Interviewer: The target is an anti-anti-sigma factor from Umezawaea, with this sequence: MTGPSLPLAPVGHALTIRVVRGRRSAIVRVDGEFGIDSAQRLGRELWDLCERFPFVVVDCEGLTFLGSAGLTVLLKVGIDARERRHELRFVITKPAVLAVLRVSKADTVLSVFSSMNDALAD

The starting binder is this nanobody, numbered sequentially along the chain: QVQLQESGGGLVQPGGSLRLSCAASGLTTSAYTIGWFRQAPGKEREFVAMIQWKDGITDYADSVKGRFTISRDNGKNTVYLQMDSLKPEDTAVYYCAARRGITVTGLHPNFVDSWGQGTQVTVSS

Modelled complex:
């Protein structure tokens, strides 16, 4: 059924990505929904940041939807970061997004934290 | 980083009990998941049990549910694995494992951050 797929939550269909760069770290804040195009854009951005910074945290507190395409990109980036020994951490708090991670077992792959304080702690 | 030291392994008869300990040092935060894997000769290392350090949420491999209990002592920075109703199939080297972040569906060996040296458990008649 494709007809009544109104924007039931008109906020957040487009993913917004903001990057704050520090000396040793980058914080990437994402808001909205994670579709195919935004997933690949975020994936490329995270790849580049992990090459430049020893410590990258993705603040996903504003992430309202995580589809299969977005999940696939996050998994690939997370696996690549671990293989290259880069610190890539995700802050994810919304129950619907966490449920996607649990069902797919992506919570065993991605370094997920329940708060920025936890993600920023050494 | 986090360093892990297991103890409590040994030889036990079928049906017996054993408690493994994993002393963790270097825990700078409560945002860890700590657990146990085991490896029998000629087999892959397999997940046994995990506990989230902060919230106490646990998970177990199906093969040990109802027989093994994971717990923690925050005051001693130690995780325990109580193993009851032991079977010869439980014979293995048991490894403590630690990983930053939360998980509720077990641990994946490729995404463990720190491993202990292992302790031998032998269940033999």

Designer: All structures and binding outcomes here are computational estimates, and none has been measured.

Interviewer: The first mutant carries A31K, Y32K, T103N and D113R. What do those swaps replace?

Designer: In the binder's CDR1, A31 rests on target F113 and D118, and Y32 grazes target D122. In CDR3, T103 hydrogen-bonds to target D107, and D113 forms a salt bridge with target R82. The mutant is a far poorer predicted binder, with no reliable placement on the target. An arginine facing R82 could be repelled, but that effect isn't isolated.

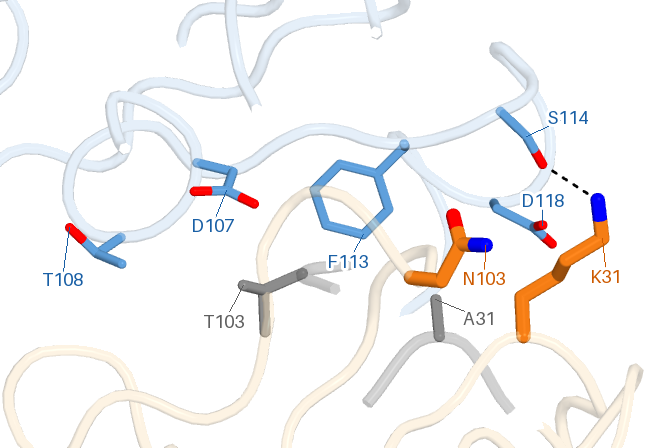
A31K and T103N near target D107, F113 and D118, with old side chains gray, new ones orange and target residues blue. Each close-up shows one of several predicted models, with close polar atoms joined by dashes; the text counts only contacts that most of the models share.

Interviewer: What about T28R, R100V, N110W and V112W on the starting design?

Designer: Binder T28 hydrogen-bonds to the backbone of target D122, and R100 lies against target R89 and F113. The backbones of binder N110 and V112 bond to target R82. The combination is computed to be strongly unfavorable and yields no trustworthy complex. Any relief from separating the two arginines is apparently outweighed, perhaps by tryptophans crowding R82.

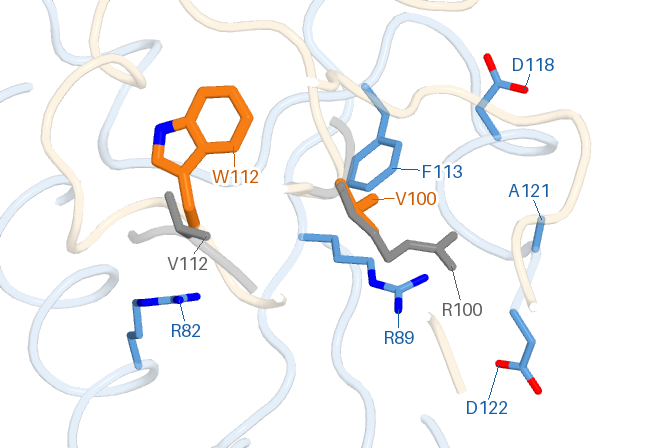
R100V and V112W overlaid on the earlier pose, near target R82, R89 and F113.

Interviewer: And R99M, R100L, G101D and V104L?

Designer: Binder R99 hydrogen-bonds to the target backbone at D107 and L110. R100 touches target F113, G101 skims it, and V104 leans on target R102. This mutant comes out far behind in the prediction, its position uncertain. Methionine cannot donate arginine's side-chain hydrogen bonds, which may contribute.

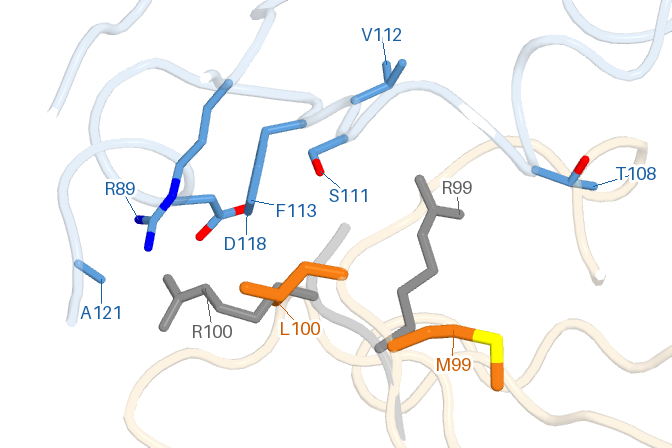
R100L and R99M overlaid on the earlier pose, near target R89, T108 and F113.

Interviewer: How do R100V, G101S, I102V and T103H fare?

Designer: This binder stretch runs past target F113, V112 and D107, with I102 pairing backbone to backbone with target V112. The swaps are predicted to be very harmful, and no dependable arrangement emerges. Backbone pairing needs the right loop shape, which four consecutive changes may disturb.

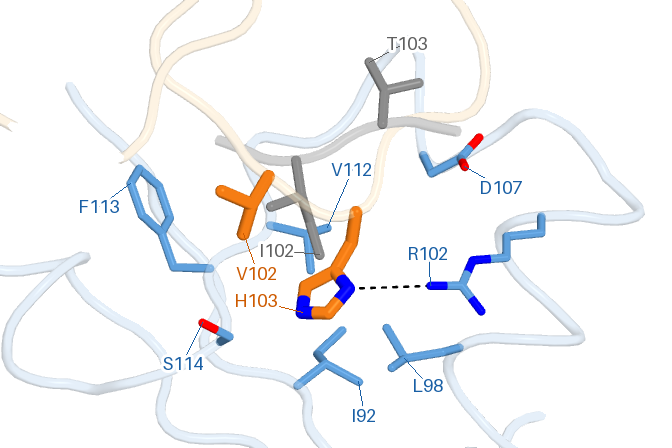
T103H and I102V beside target D107, V112 and F113.

Interviewer: What happens with A31I, Y32F, V104Y and D113G?

Designer: Binder A31 sits on target F113 and D118, Y32 brushes target D122, V104 meets target R102, and D113 pairs with target R82. This mutant comes out ahead in the prediction and becomes the best design so far. Y104 lies against target L98, R102 and D107, retaining the backbone bond to D107. I31 keeps alanine's partners, while F32 and G113 make no consistent contact. The tyrosine's broader packing plausibly outweighs the lost salt bridge, though the swaps share the credit.

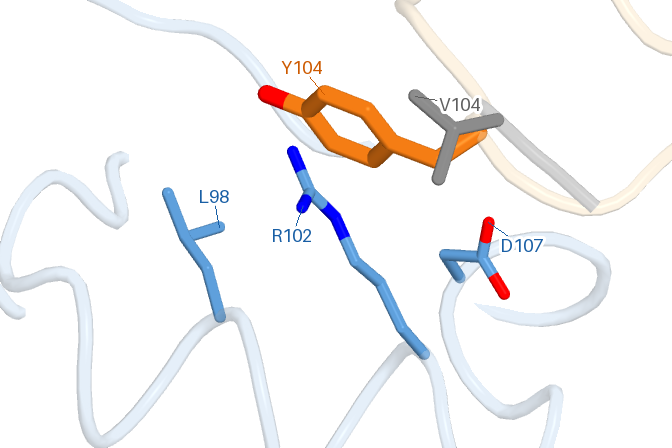
V104Y beside target L98, R102 and D107.

Interviewer: From that design, what do T29V, I102T, Y104V and L107V do?

Designer: Besides the tyrosine, they replace binder T29 on target A121 and D122, I102 on target V112, and L107, which grazes target T108. The result is a poorer predicted binder. V29 loses its contacts, and V104 hardly reaches the target. T102 keeps the backbone pairing and bonds to the backbone of target S114, but stops packing against target V112. Lost packing probably costs more than the new hydrogen bonds return.

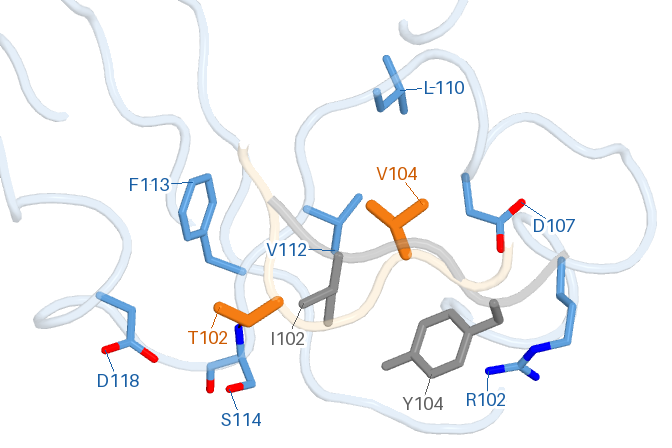
I102T and Y104V near target R102, D107, V112 and S114.

Interviewer: Suppose the swaps are T29V, I31T, Y104A and V112T.

Designer: Binder T29 and I31 cover the target patch around F113, D118 and A121. Y104 covers target L98 and R102, and binder V112 bonds through its backbone to target R82. The set is predicted to be severely deleterious, without a credible docked structure. Reduced packing in both loops is a possible cause.

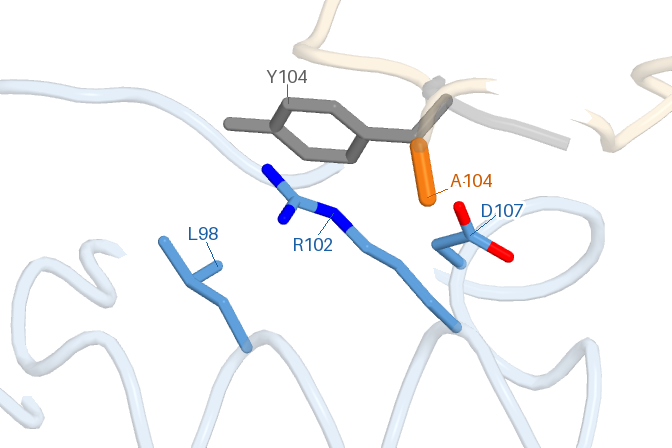
Y104A with target L98, R102 and D107.

Interviewer: What of I31L, K54T, R99S and Y104R?

Designer: Binder K54, in CDR2, forms a salt bridge with target D118, which I31 also touches. R99 now bonds to the backbone of target T108 and L110, and Y104 rests on target R102. The mutant falls far behind in the prediction, and its contacts can't be assigned. Threonine cannot keep the salt bridge, serine probably lacks the reach, and R104 may repel target R102.

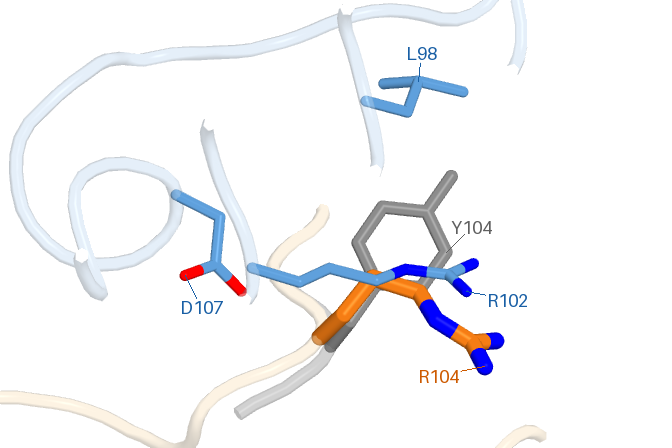
Y104R overlaid on the earlier pose, near target L98, R102 and D107.

Interviewer: And the pair K54N and F111I?

Designer: Binder K54 pairs with target D118, while F111 nestles against target R82 and V109. Together the swaps are computed to be highly unfavorable, leaving no convincing binding mode. Losing the charge, the aromatic ring or both could be responsible.

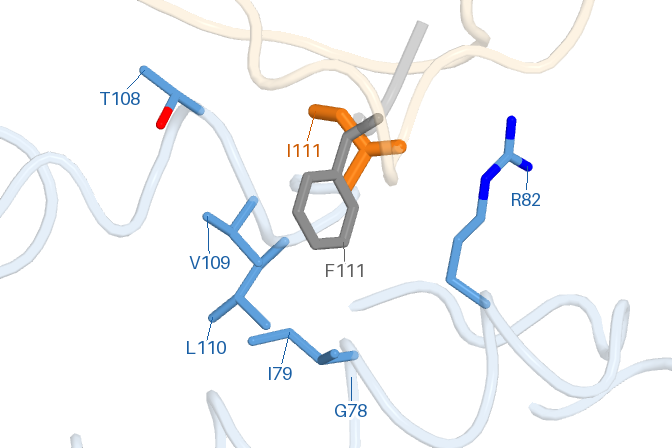
F111I near target I79, R82 and V109.

Interviewer: How about I31T, R100G, G101K and N110D?

Designer: Binder I31 and R100 both lean on target F113, G101 skims it, and the N110 backbone bonds to target R82. This is a much poorer predicted binder, with no settled orientation. Glycine at 100 removes a packing side chain, and lysine may not fit at 101.

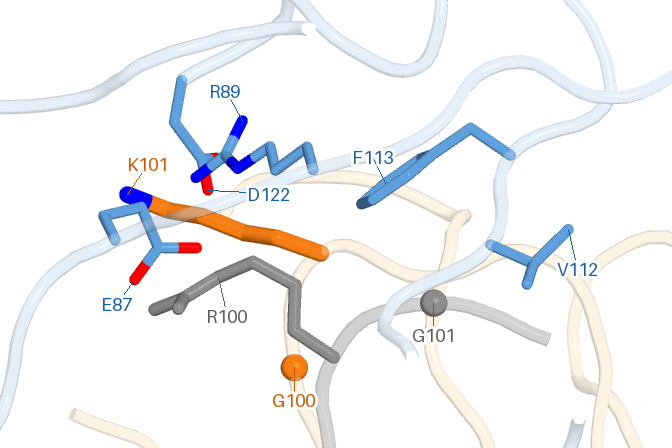
R100G and G101K overlaid on the earlier pose, near target R89, V112 and F113.

Interviewer: What comes of I31E, I102V, Y104P and F111I?

Designer: All four binder residues provide packing: I31 on target F113 and D118, I102 on target V112, Y104 around target R102, and F111 on target R82 and V109. Replacing them is predicted to be very harmful, and the modelled complex is unreliable. Glutamate could repel D118, and proline, lacking an amide hydrogen, could upset the backbone bond to target D107.

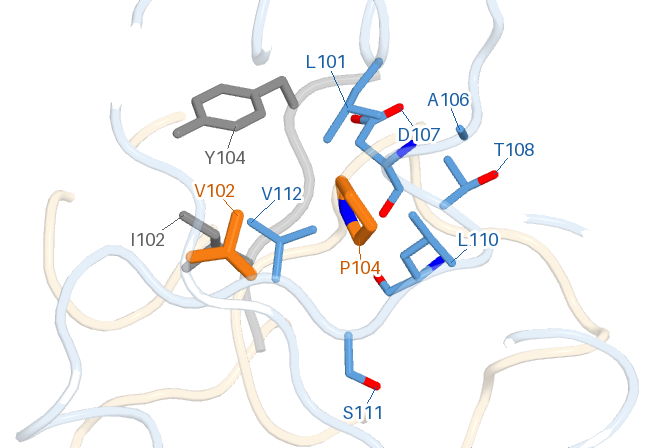
Y104P and I102V overlaid on the earlier pose, near target D107, L110 and V112.

Interviewer: Consider I31R, R100F, F111D and V112D.

Designer: Binder I31 and R100 share target F113, while binder F111 and V112 engage target R82. The mutant lands far behind in the prediction, with no clear placement. Acids near R82 might seem complementary, but aspartate at 111 gives up a hydrophobic surface that probably suits target V109.

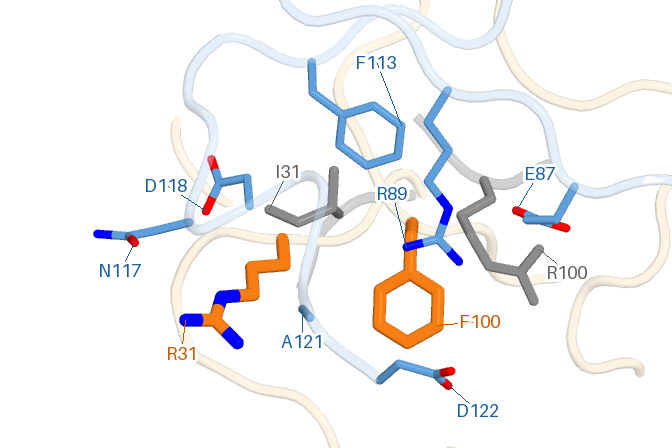
R100F and I31R near target R89, F113 and D118.

Interviewer: What about Y104R, G106D, N110S and F111S?

Designer: Binder Y104 lies on target L98, R102 and D107, G106 brushes target T108, and N110 and F111 meet target R82. These swaps are predicted to be strongly deleterious, and the geometry is unresolved. Trading two aromatic rings for polar groups likely strips away useful packing.

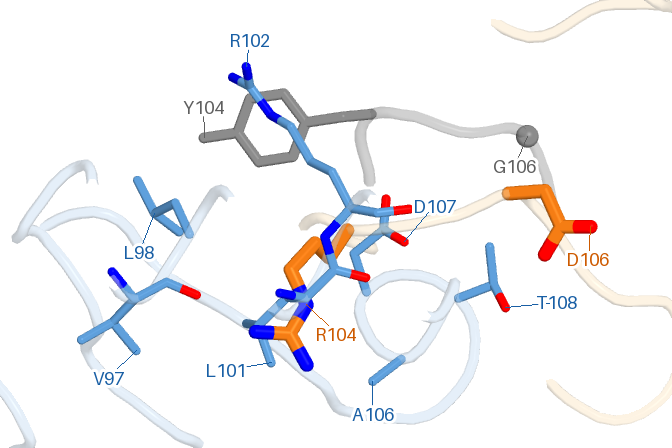
Y104R and G106D overlaid on the earlier pose, near target L98, R102, D107 and T108.

Interviewer: How do I31A, T105S, H108D and N110D turn out?

Designer: Binder I31 touches target F113 and D118, and T105 touches target R102 and hydrogen-bonds to target D107. H108 rests on target T108, and the N110 backbone bonds to target R82. The combination is computed to be favorable, giving a new best design so far. S105 keeps the D107 bonds and adds one from its backbone to target K105, while binder R99 regains its bond to the D107 backbone. A31 and D110 retain their predecessors' contacts, D108 only grazes the target, and binder V112 loses its R82 bond. The smaller serine may let the loop settle differently, but its contribution isn't isolated.

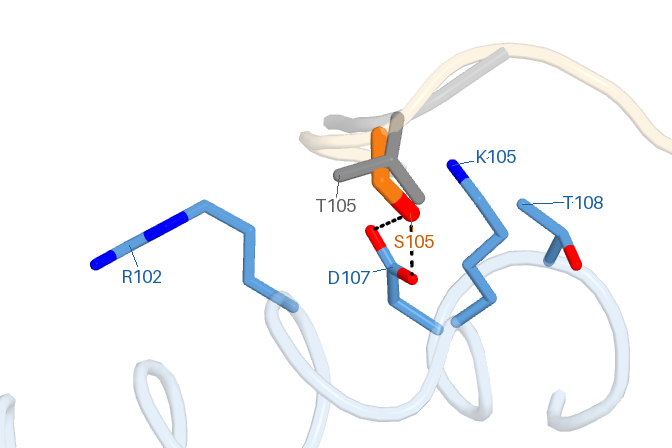
T105S among target R102, K105, D107 and T108.

Interviewer: On that background, what do T28Y and R99L do?

Designer: Both binder residues hydrogen-bond to the target's backbone, T28 at D122 and R99 at D107, T108 and L110. The mutant is a far poorer predicted binder and cannot be placed reliably. Leucine's side chain offers no hydrogen bonds, and tyrosine may be too long to replace threonine. Either could matter.

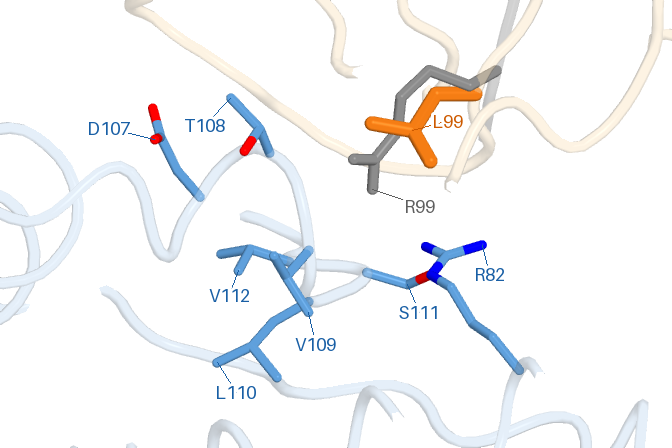
R99L beside target D107, T108, V109 and L110.

Interviewer: And W53L with G113D?

Designer: Neither W53 nor G113 of the binder has a consistent target contact. The pair is predicted to be beneficial, and both swaps are kept. D113 restores the salt bridge to target R82, binder V112 recovers its backbone bond to that arginine, and R99 packs against target T108. Since L53 makes no lasting contact either, the aspartate is the likelier cause, although an indirect effect of leucine remains possible.

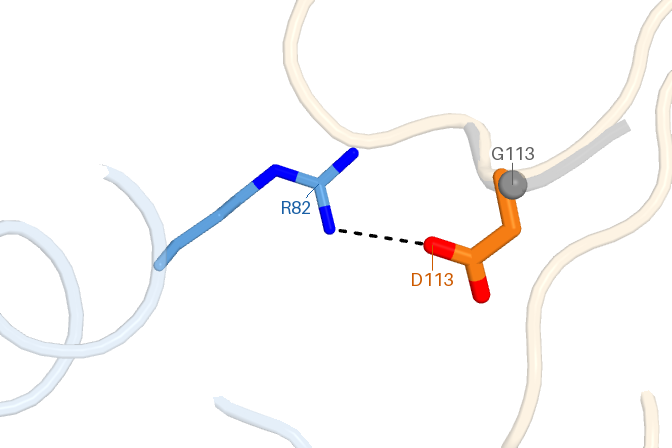
G113D beside target R82.

Interviewer: What happens when K54Y and L107S are added to that design?

Designer: Binder K54 presses against target D118 and forms a salt bridge with it, while binder L107 only brushes target T108. The mutant comes out far behind the best design so far in the prediction, and its position on the target is unclear. Tyrosine has no positive charge to pair with D118, which may explain the drop, though the serine could also alter the shape of CDR3.

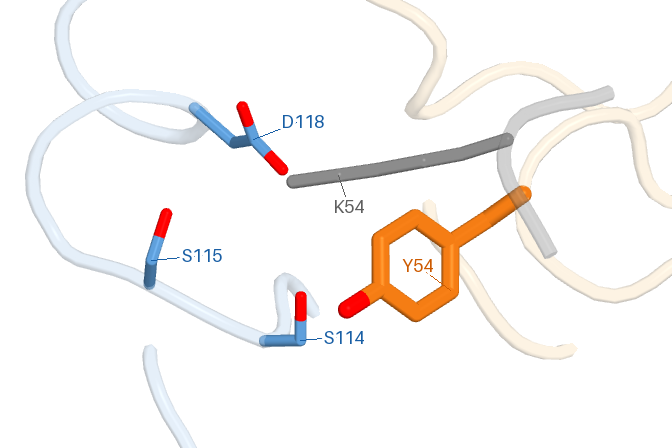
K54Y near target S114, S115 and D118.

Interviewer: Which design is best overall?

Designer: The mutant that adds W53L and G113D, a far better predicted binder than the start, with a confidently modelled interface. It carries Y32F, W53L, V104Y, T105S, H108D and N110D, while positions 31 and 113 have returned to alanine and aspartate.

Its sequence is: QVQLQESGGGLVQPGGSLRLSCAASGLTTSAFTIGWFRQAPGKEREFVAMIQLKDGITDYADSVKGRFTISRDNGKNTVYLQMDSLKPEDTAVYYCAARRGITYSGLDPDFVDSWGQGTQVTVSS

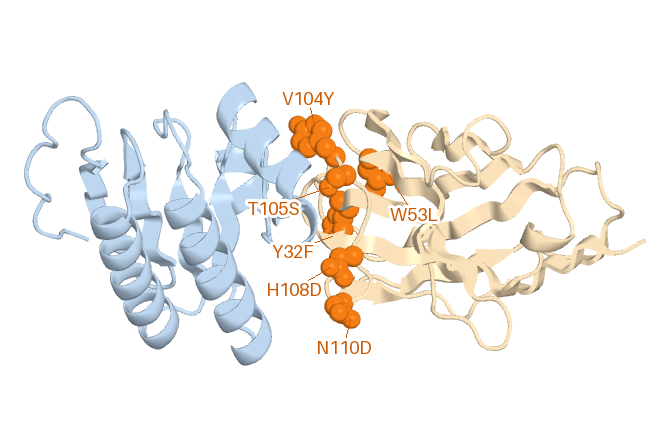
The final complex, with the target pale blue, the binder pale orange and side chains that differ from the start as orange spheres.

Interviewer: So what does this target want from a binder?

Designer: The predictions favor a CDR3 that combines backbone hydrogen bonding with hydrophobic packing. Arginine at binder position 99 reaches the target backbone from D107 to L110. Isoleucine at 102 pairs with the backbone of target V112 while packing against it and F113. Tyrosine at 104 covers target L98 and R102, and small hydroxyl-bearing residues at 103 and 105 suit target D107. Phenylalanine at 111 fits target I79, R82 and V109, and aspartate at 113 complements R82, although that salt bridge can be spared.

Outside CDR3, they favor threonines at 28 and 29 against the target's C-terminus, alanine or isoleucine at 31 on target F113, and lysine at 54 opposite target D118.

They disfavor mutants that replace binder K54, R99 or F111, remove the ring at 104, or add like charges opposite target R82, R102 or D118. Even binder R100, despite sitting near positive target R89, seems worth keeping, since every mutant lacking it falls far behind. All these swaps come in groups, so each preference for a single position remains an inference.